# A minibinder against apolipoprotein M

The target is apolipoprotein M: MEGLWTYLFYLYGLLVDAVFPCENLVKLQANELNRDQYLGRWLFIAAASSSSSSLETFAYVDSTLFSMNQTESPERLQLGAAIRLKTGQCVPKSWNYLLEEKSADLATEGRPHMRTELFSAKCPNTIIVQETDQDYQRILFYSRILHPEEHCLADFWNKASCLEMNEFLLIPRTQDACEFQQT

The starting binder is: MRLEDSGMSFREFDEYNLRKQEAHDKELEKTPLWQEYERLAAAGDIKGLKKFLNRLFGFTDDDDQ

The two are predicted to dock like this:
């Protein structure tokens, strides 16, 4: 299904990245997003940070599946996580993102110091976010596709480097993802 | 170091980072923190594992669990 137009558009993207590598680091406005595009299932693919300590918790996990769900409130999205530990156990976790009308960033309910910034991604079916909290700052890559194409991950690595986040982590996906509500 | 500045293909850069990650994980497995993690897992202590991960994330009083 690859047309000449798709090929030319891809080549243009490669050229722009070569000449202006950090000008493709474009922050999105969370209050202006089409939230329907973010609902549903997302796989945790990769992370980066300026220090390995900010990624330490991810050393304990394998396949991690997220589900973004609507709540009864239009300003609140529930994020459920089904975390597969490297030891094989499944751990559920959930929290709510707050979509505030006048804020470009996502807030986390109950976590006043946590800020989540969204960035434009080269590839569809991709979410790139920077998480900042008291103890860490890191950029994260989520995808609807288990094995994203190389140029999609390369886009993420380059964006991470532009933020001076040169500690890179690929999330293993060697085990089956957990199902939600496991015990 | 950016992929474009590394002198590596994407595959080489990815493999380099994976080897670095594996070496780091090997050292982590020797720590008391990792031993606590494995003990909780061997016991099937899901509540303990959840608390363990919350500590690592810096969450003390999370919303609904």
């Amino acid at each position: 299904m690859e047309g000449l137009w798709t090929y030319l558009f891809y080549l243009y993207g490669l050229l722009v990245d070569a000449v202006f590598p950090c000008e493709n680091l474009v922050k999105l406005q969370a209050n202006e997003l089409n939230r329907d595009q973010y609902l549903g299932r997302w796989l945790f693919i990769a992370a980066a940070s300026s220090s390995s300590s900010s990624l330490e918790t991810f050393a304990y996990v394998d396949s991690t599946l997220f589900s973004m769900n609507q709540t009864e409130s239009p300003e609140r999205l529930q994020l459920g996580a089904a975390i597969r530990l490297k030891t094989g156990q499944c751990v559920p976790k959930s929290w709510n993102y707050l979509l505030e009308e006048k804020s470009a960033d996502l807030a986390t309910e109950g976590r006043p110091h946590m800020r989540t910034e969204l960035f434009s991604a080269k590839c569809p079916n991709t979410i790139i976010v920077q998480e900042t909290d008291q103890d860490y700052q890191r950029i994260l890559f989520y995808s609807r596709i288990l094995h994203p194409e190389e140029h999609c991950l390369a886009d993420f690595w380059n964006k991470a480097s532009c933020l001076e986040m040169n500690e890179f982590l690929l999330i293993p996906r060697t085990q089956d993802a957990c199902e939600f509500q496991q015990t | 170091m950016r992929l474009e500045d590394s002198g590596m293909s994407f595959r080489e850069f990815d493999e380099y980072n994976l080897r670095k990650q594996e070496a780091h994980d090997k050292e982590l497995e020797k720590t008391p923190l990792w031993q606590e993690y494995e003990r909780l897992a061997a016991a099937g202590d899901i509540k303990g594992l959840k608390k363990f991960l919350n500590r690592l994330f810096g969450f003390t009083d999370d919303d609904d669990q």

Every structure and binding outcome here comes from computation, and none has been measured.

## Contacts along the three helices

The first variant is N17D/N54K. The binder's Asn17, in helix 1, rests against target Phe168, and its Asn54, in helix 3, hydrogen-bonds to target Lys93. The binder bearing these swaps is predicted to stick far worse than the starting design, which remains the running best. No reliable bound arrangement emerges. A carboxylate beside an aromatic ring, or one lysine facing another, could be responsible.

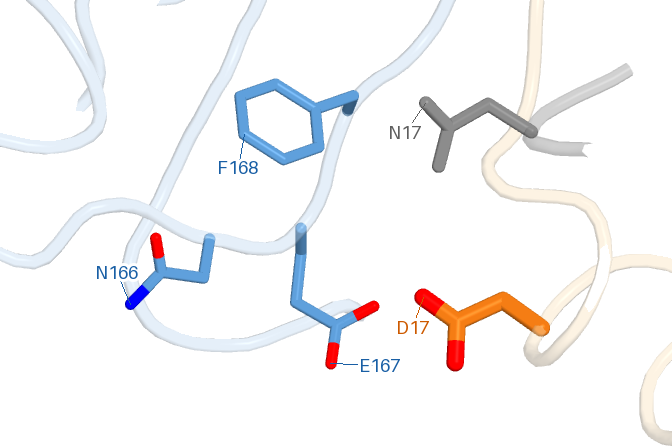
N17D, laid onto the earlier design's pose near target Asn166, Glu167 and Phe168, with the old side chain gray, the new one orange and target residues blue. In every panel, a dashed line is a polar contact in that particular model; the text follows the consensus of the predictions, so the two can differ.

In E4N/Y37F, the binder's loop residue Glu4 only grazes target Asn158. Its Tyr37, in helix 2, lies against target Tyr60, Leu85 and Thr87 and hydrogen-bonds to the backbone of Tyr60, Lys86 and Thr87. The pair has essentially no effect on predicted binding and is dropped. Asn4 stays peripheral, while Phe37 keeps the packing without the hydrogen bonds, suggesting that the ring matters more than its hydroxyl.

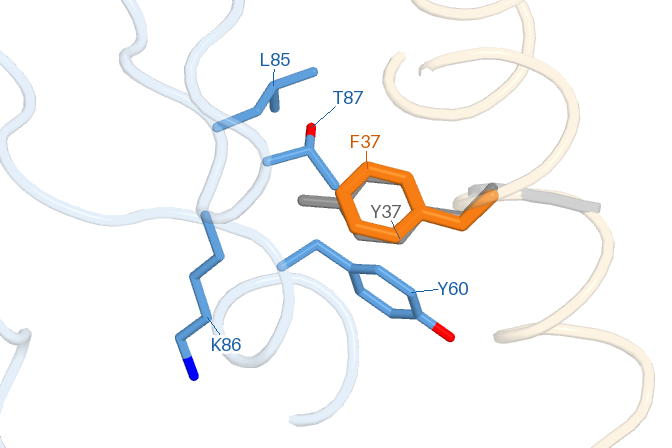
Y37F beside target Tyr60, Leu85, Lys86 and Thr87.

W34I/L53Y replaces helix 2's Trp34, which leans on target Tyr60, and helix 3's Leu53, which meets target Leu85 and Val91. This variant's computed binding is far weaker than that of the running best, and it is discarded. The model finds no convincing placement. Isoleucine may cover too little of Tyr60, or tyrosine may crowd a nonpolar site suited to leucine.

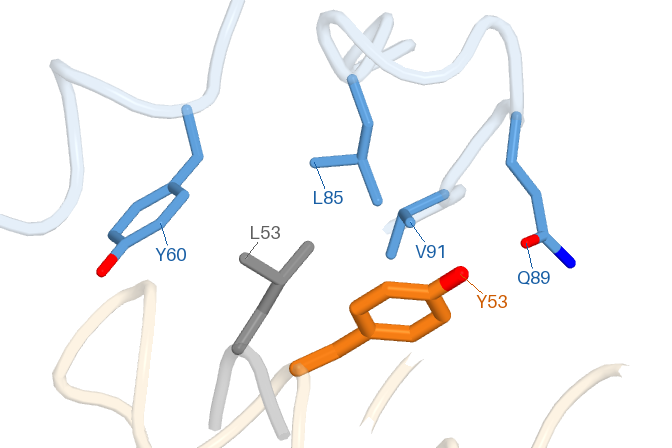
L53Y among target Tyr60, Leu85, Gln89 and Val91.

## The chain ends and the edge near target Lys86

L3K/Q65N alters both ends of the binder: Leu3 brushes target Ala154 and Asn158, and Gln65 has no lasting partner. The resulting binder is expected to stick about as well as the running best, which stays. Lys3 skims target Asn158 and Ser161, Asn65 remains free, and binder Arg2 moves from target Ser161 to Asn166. Such loose ends probably contribute little.

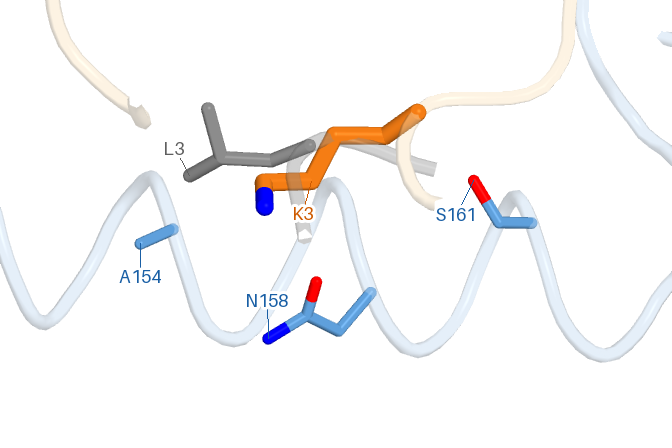
L3K near target Ala154, Asn158 and Ser161.

In D25Q/R55P, helix 1's Asp25 starts with a salt bridge to target Lys86, while helix 3's Arg55 makes no regular contact. The swaps improve predicted binding, and both enter the running best. Gln25 hydrogen-bonds to Lys86 and to the backbone of target Ala59; Pro55 stays off the target, and binder Phe57 loses its packing on target Thr57. A longer amide that both donates and accepts hydrogen bonds plausibly suits this edge, although proline's influence on the helix cannot be separated out.

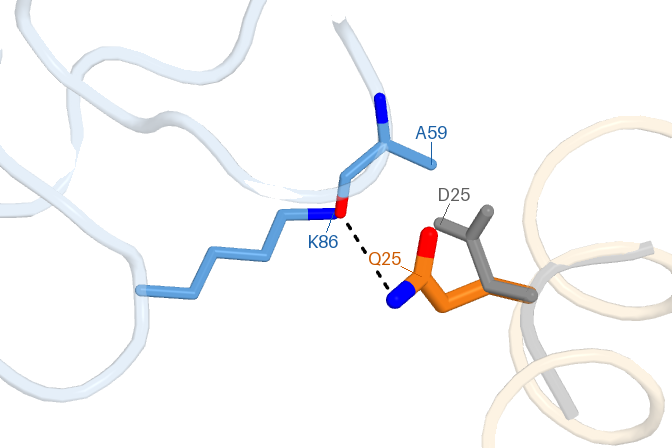
D25Q with target Ala59 and Lys86.

L3F/Y37F changes the binder's Leu3, now without a steady partner, and again removes the hydroxyl through which Tyr37 bonds to the target backbone. Modelled binding is on par with that of the running best, so neither swap is kept. Phe3 settles on target Asn158, and Phe37 retains target Tyr60, Leu85 and Thr87. Again the ring seems sufficient.

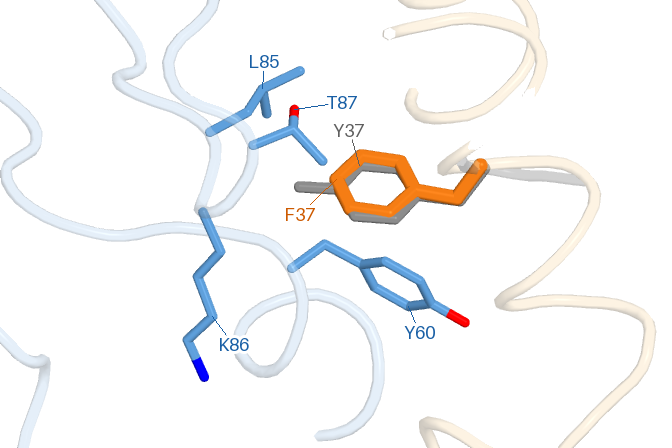
Y37F against target Tyr60, Leu85, Lys86 and Thr87.

## Helix 1 and target Leu170

R2F/Q21I replaces the binder's Arg2, which lightly touches target Ser161 and Asn166, and Gln21, which lies along target Leu169 and Leu170 and hydrogen-bonds to the latter's backbone. This binder is predicted to stick far worse than the running best and is set aside. Phe2 gains target Pro21, Cys22, Ser161 and Cys162, but Ile21 keeps only Leu169, and binder Gln25 loses its bond to Ala59. The missing backbone bonds are a likely cost.

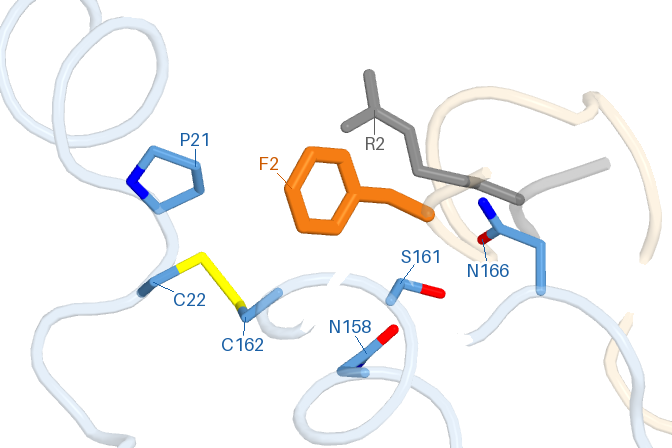
R2F near target Pro21, Cys22, Ser161 and Cys162.

L3E/Q21M changes the binder's unengaged Leu3 and its Gln21, the partner of target Leu169 and Leu170. The pair greatly weakens computed binding and is rejected. Glu3 reaches target Trp157. Met21 preserves both leucine contacts, yet the same two backbone bonds disappear. Packing alone apparently cannot replace the amide, though Glu3 may share the blame.

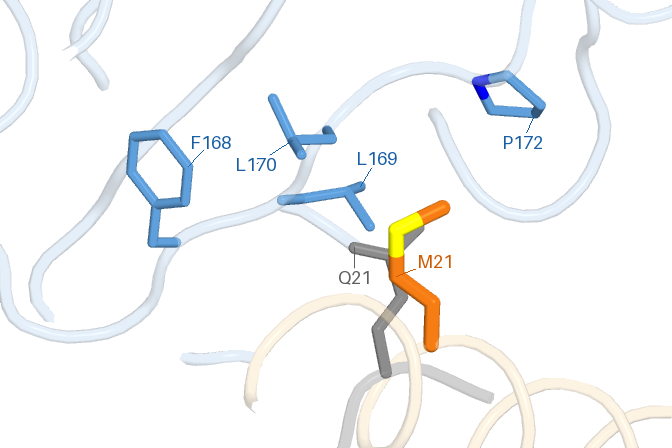
Q21M beside target Phe168, Leu169 and Leu170.

Q21I/Y37K removes both the binder amide bonded to target Leu170 and the ring lying on target Tyr60, Leu85 and Thr87. Predicted binding is far weaker than that of the running best, which stands. No dependable pose is found. Besides lacking the amide, this binder brings a positive charge near target Lys86, which may add to the damage.

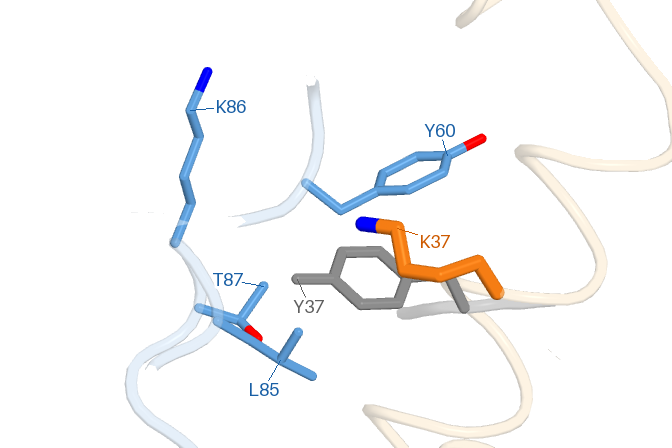
Y37K near target Tyr60, Leu85, Lys86 and Thr87.

## The loops and the rim

In L3V/F59V, the binder's Leu3 has no settled contact, whereas Phe59, in the loop after helix 3, rests on target Lys93 and Arg111. The variant is expected to stick about as well as the running best and is not adopted. Val3 meets target Trp157, and backbone hydrogen bonds link it to target Asn158 and binder Met1 to target Asn166. Val59 merely brushes its surroundings. These gains and losses may be minor, or may cancel.

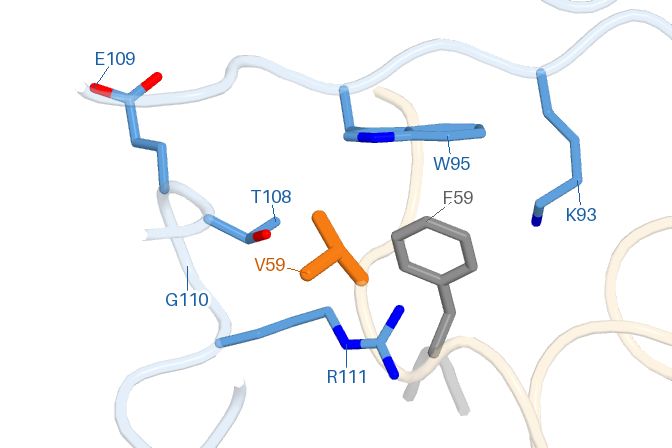
F59V near target Lys93, Glu109, Gly110 and Arg111.

Q25Y/D63G replaces the binder's Gln25, which bridges target Ala59 and Lys86, and the unattached tail residue Asp63. The swaps weaken predicted binding and are left behind. Tyr25 lies on Ala59 without either hydrogen bond, and Gly63 grazes target Ser94. Binder Leu28 leaves target Tyr60, while Asp14 gains a bond to target Trp157. The result fits a preference for glutamine's polar bridge over a bulky ring.

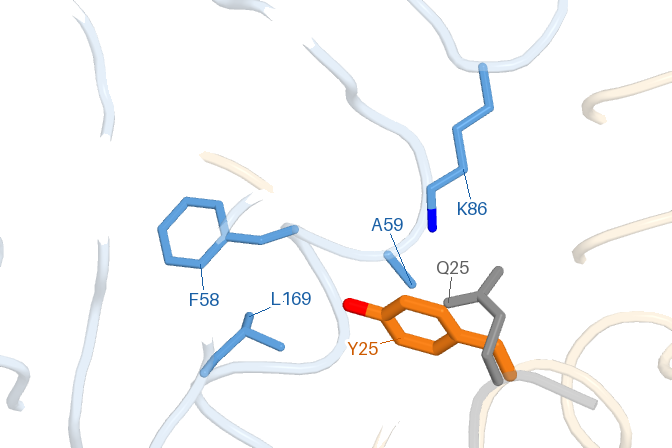
Q25Y with target Phe58, Ala59, Lys86 and Leu169.

R2N/G58I alters two binder loop residues with only glancing contacts: Arg2 at target Ser161 and Asn166, and Gly58 at target Arg111. Modelled binding roughly matches that of the running best, which is retained. Asn2 rests on Ser161, while Ile58 meets target Trp95, Thr108 and Arg111 and bonds through its backbone to target Lys93. These additions do not explain the unchanged result.

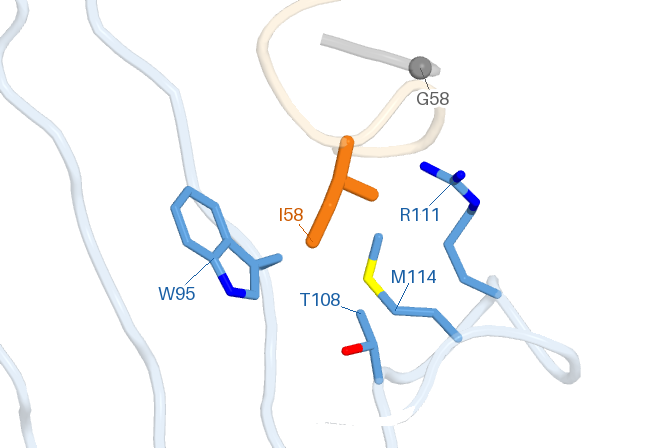
G58I near target Trp95, Thr108 and Arg111, with the old binder laid onto the new pose.

## Helices 2 and 3 around target Tyr60

L33E/F52H changes two binder residues near target Tyr60: helix 2's Leu33 skims it, and helix 3's Phe52 sits against it. The binder bearing both is predicted to stick better, and becomes the running best. Neither new side chain holds onto the target, but the pose shifts. Binder Trp34 gains target Ala59, Leu56 gains target Glu56, and Tyr37 adds a bond to Thr87 while giving up Leu85 and the Tyr60 backbone. The benefit may come indirectly from this reseating.

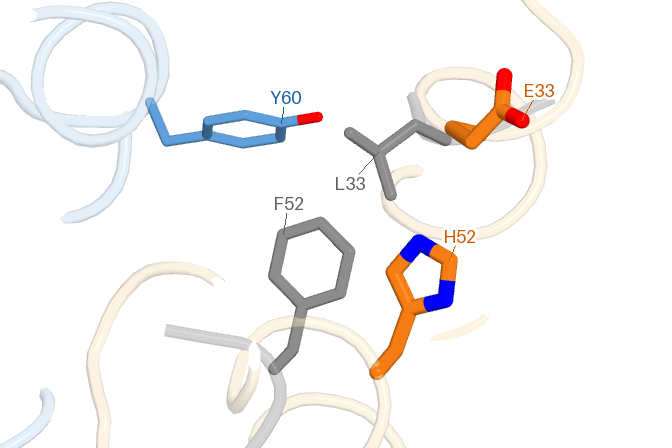
F52H and L33E beside target Tyr60.

In Y37T/F57Y, the binder's Tyr37 starts against target Tyr60 and Thr87, bonded to Lys86 and Thr87, while helix 3's Phe57 nestles among target Thr57, Tyr60, Val61 and Ile83. The swaps sharply weaken predicted binding and are discarded. Thr37 keeps only Tyr60. Tyr57 contacts target Thr57, Phe58 and Ile83 but loses Tyr60 and Val61. Threonine is probably too short, and the added hydroxyl may suit the largely nonpolar site poorly.

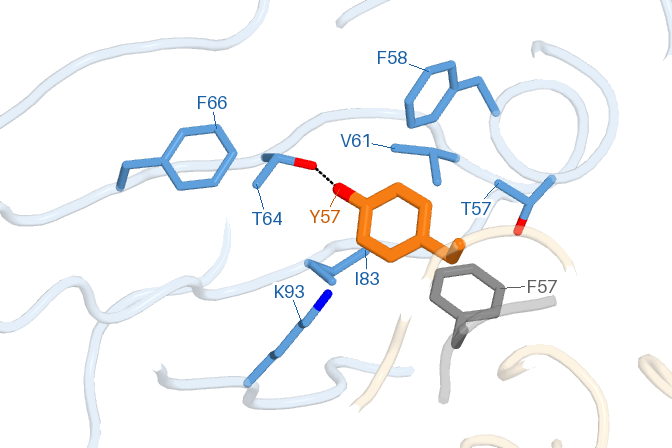
F57Y among target Thr57, Phe58, Val61 and Ile83.

L49K/K50Y changes neighbors in helix 3: Leu49 touches target Leu85 and Gln89, and Lys50 grazes target Val91. Computed binding is far weaker than that of the running best, so neither is kept. The pose moves, with Lys49 on target Tyr60, Tyr50 on Val91 and binder Tyr37 no longer bonded to Thr87. Replacing a nonpolar contact with a charge is a plausible cause.

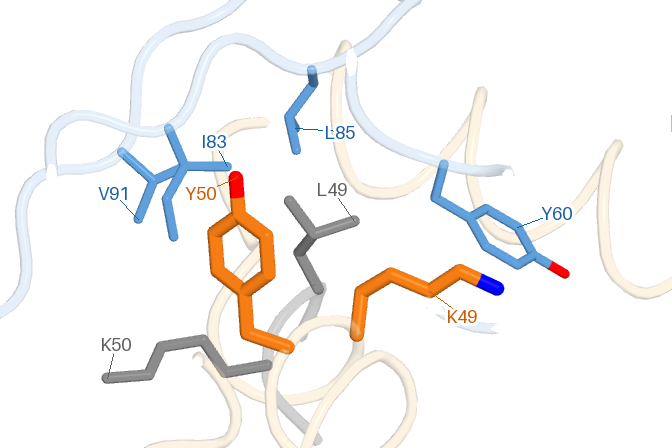
K50Y and L49K near target Tyr60, Ile83, Leu85 and Val91, with the old binder laid onto the new pose.

## What the target wants

The best design carries D25Q/L33E/F52H/R55P and is predicted to bind far better than the start: MRLEDSGMSFREFDEYNLRKQEAHQKELEKTPEWQEYERLAAAGDIKGLKKHLNPLFGFTDDDDQ

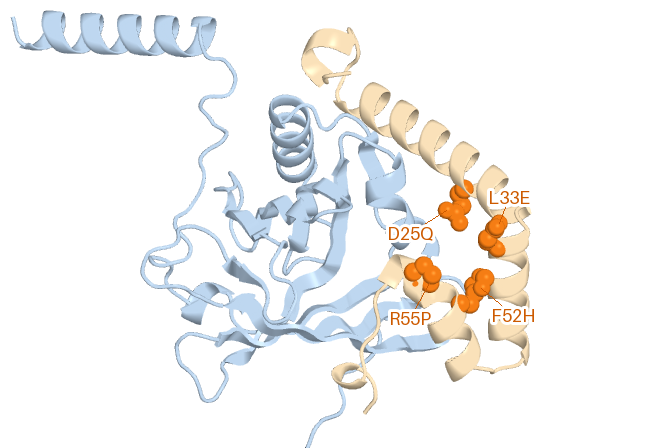
The final complex, with the target pale blue, the binder pale orange and side chains that differ from the start as orange spheres.

Along helix 1, the predictions favor glutamine at binder position 21, bonding to the target's Leu170 backbone, and at 25, bridging target Ala59 and Lys86. The modelled interface also places binder Phe10 against target Leu153 and Trp157, Phe13 and Asn17 on target Phe168, and Arg11 and Lys20 in salt bridges with target Glu150 and Glu167; of these, only Asn17 was varied.

Around target Tyr60 and Leu85, they favor an aromatic ring at binder position 37, with the hydroxyl optional, and retaining nonpolar Trp34, Leu49, Leu53 and Phe57. Positions 33 and 52 accept polar residues, and the loops tolerate many swaps without predicted gain.

The predictions argue against nonpolar replacements for the two glutamines, a short or charged residue at 37, and new charges at 17, 49 or 54. Because every variant pairs two swaps, these preferences remain inferences.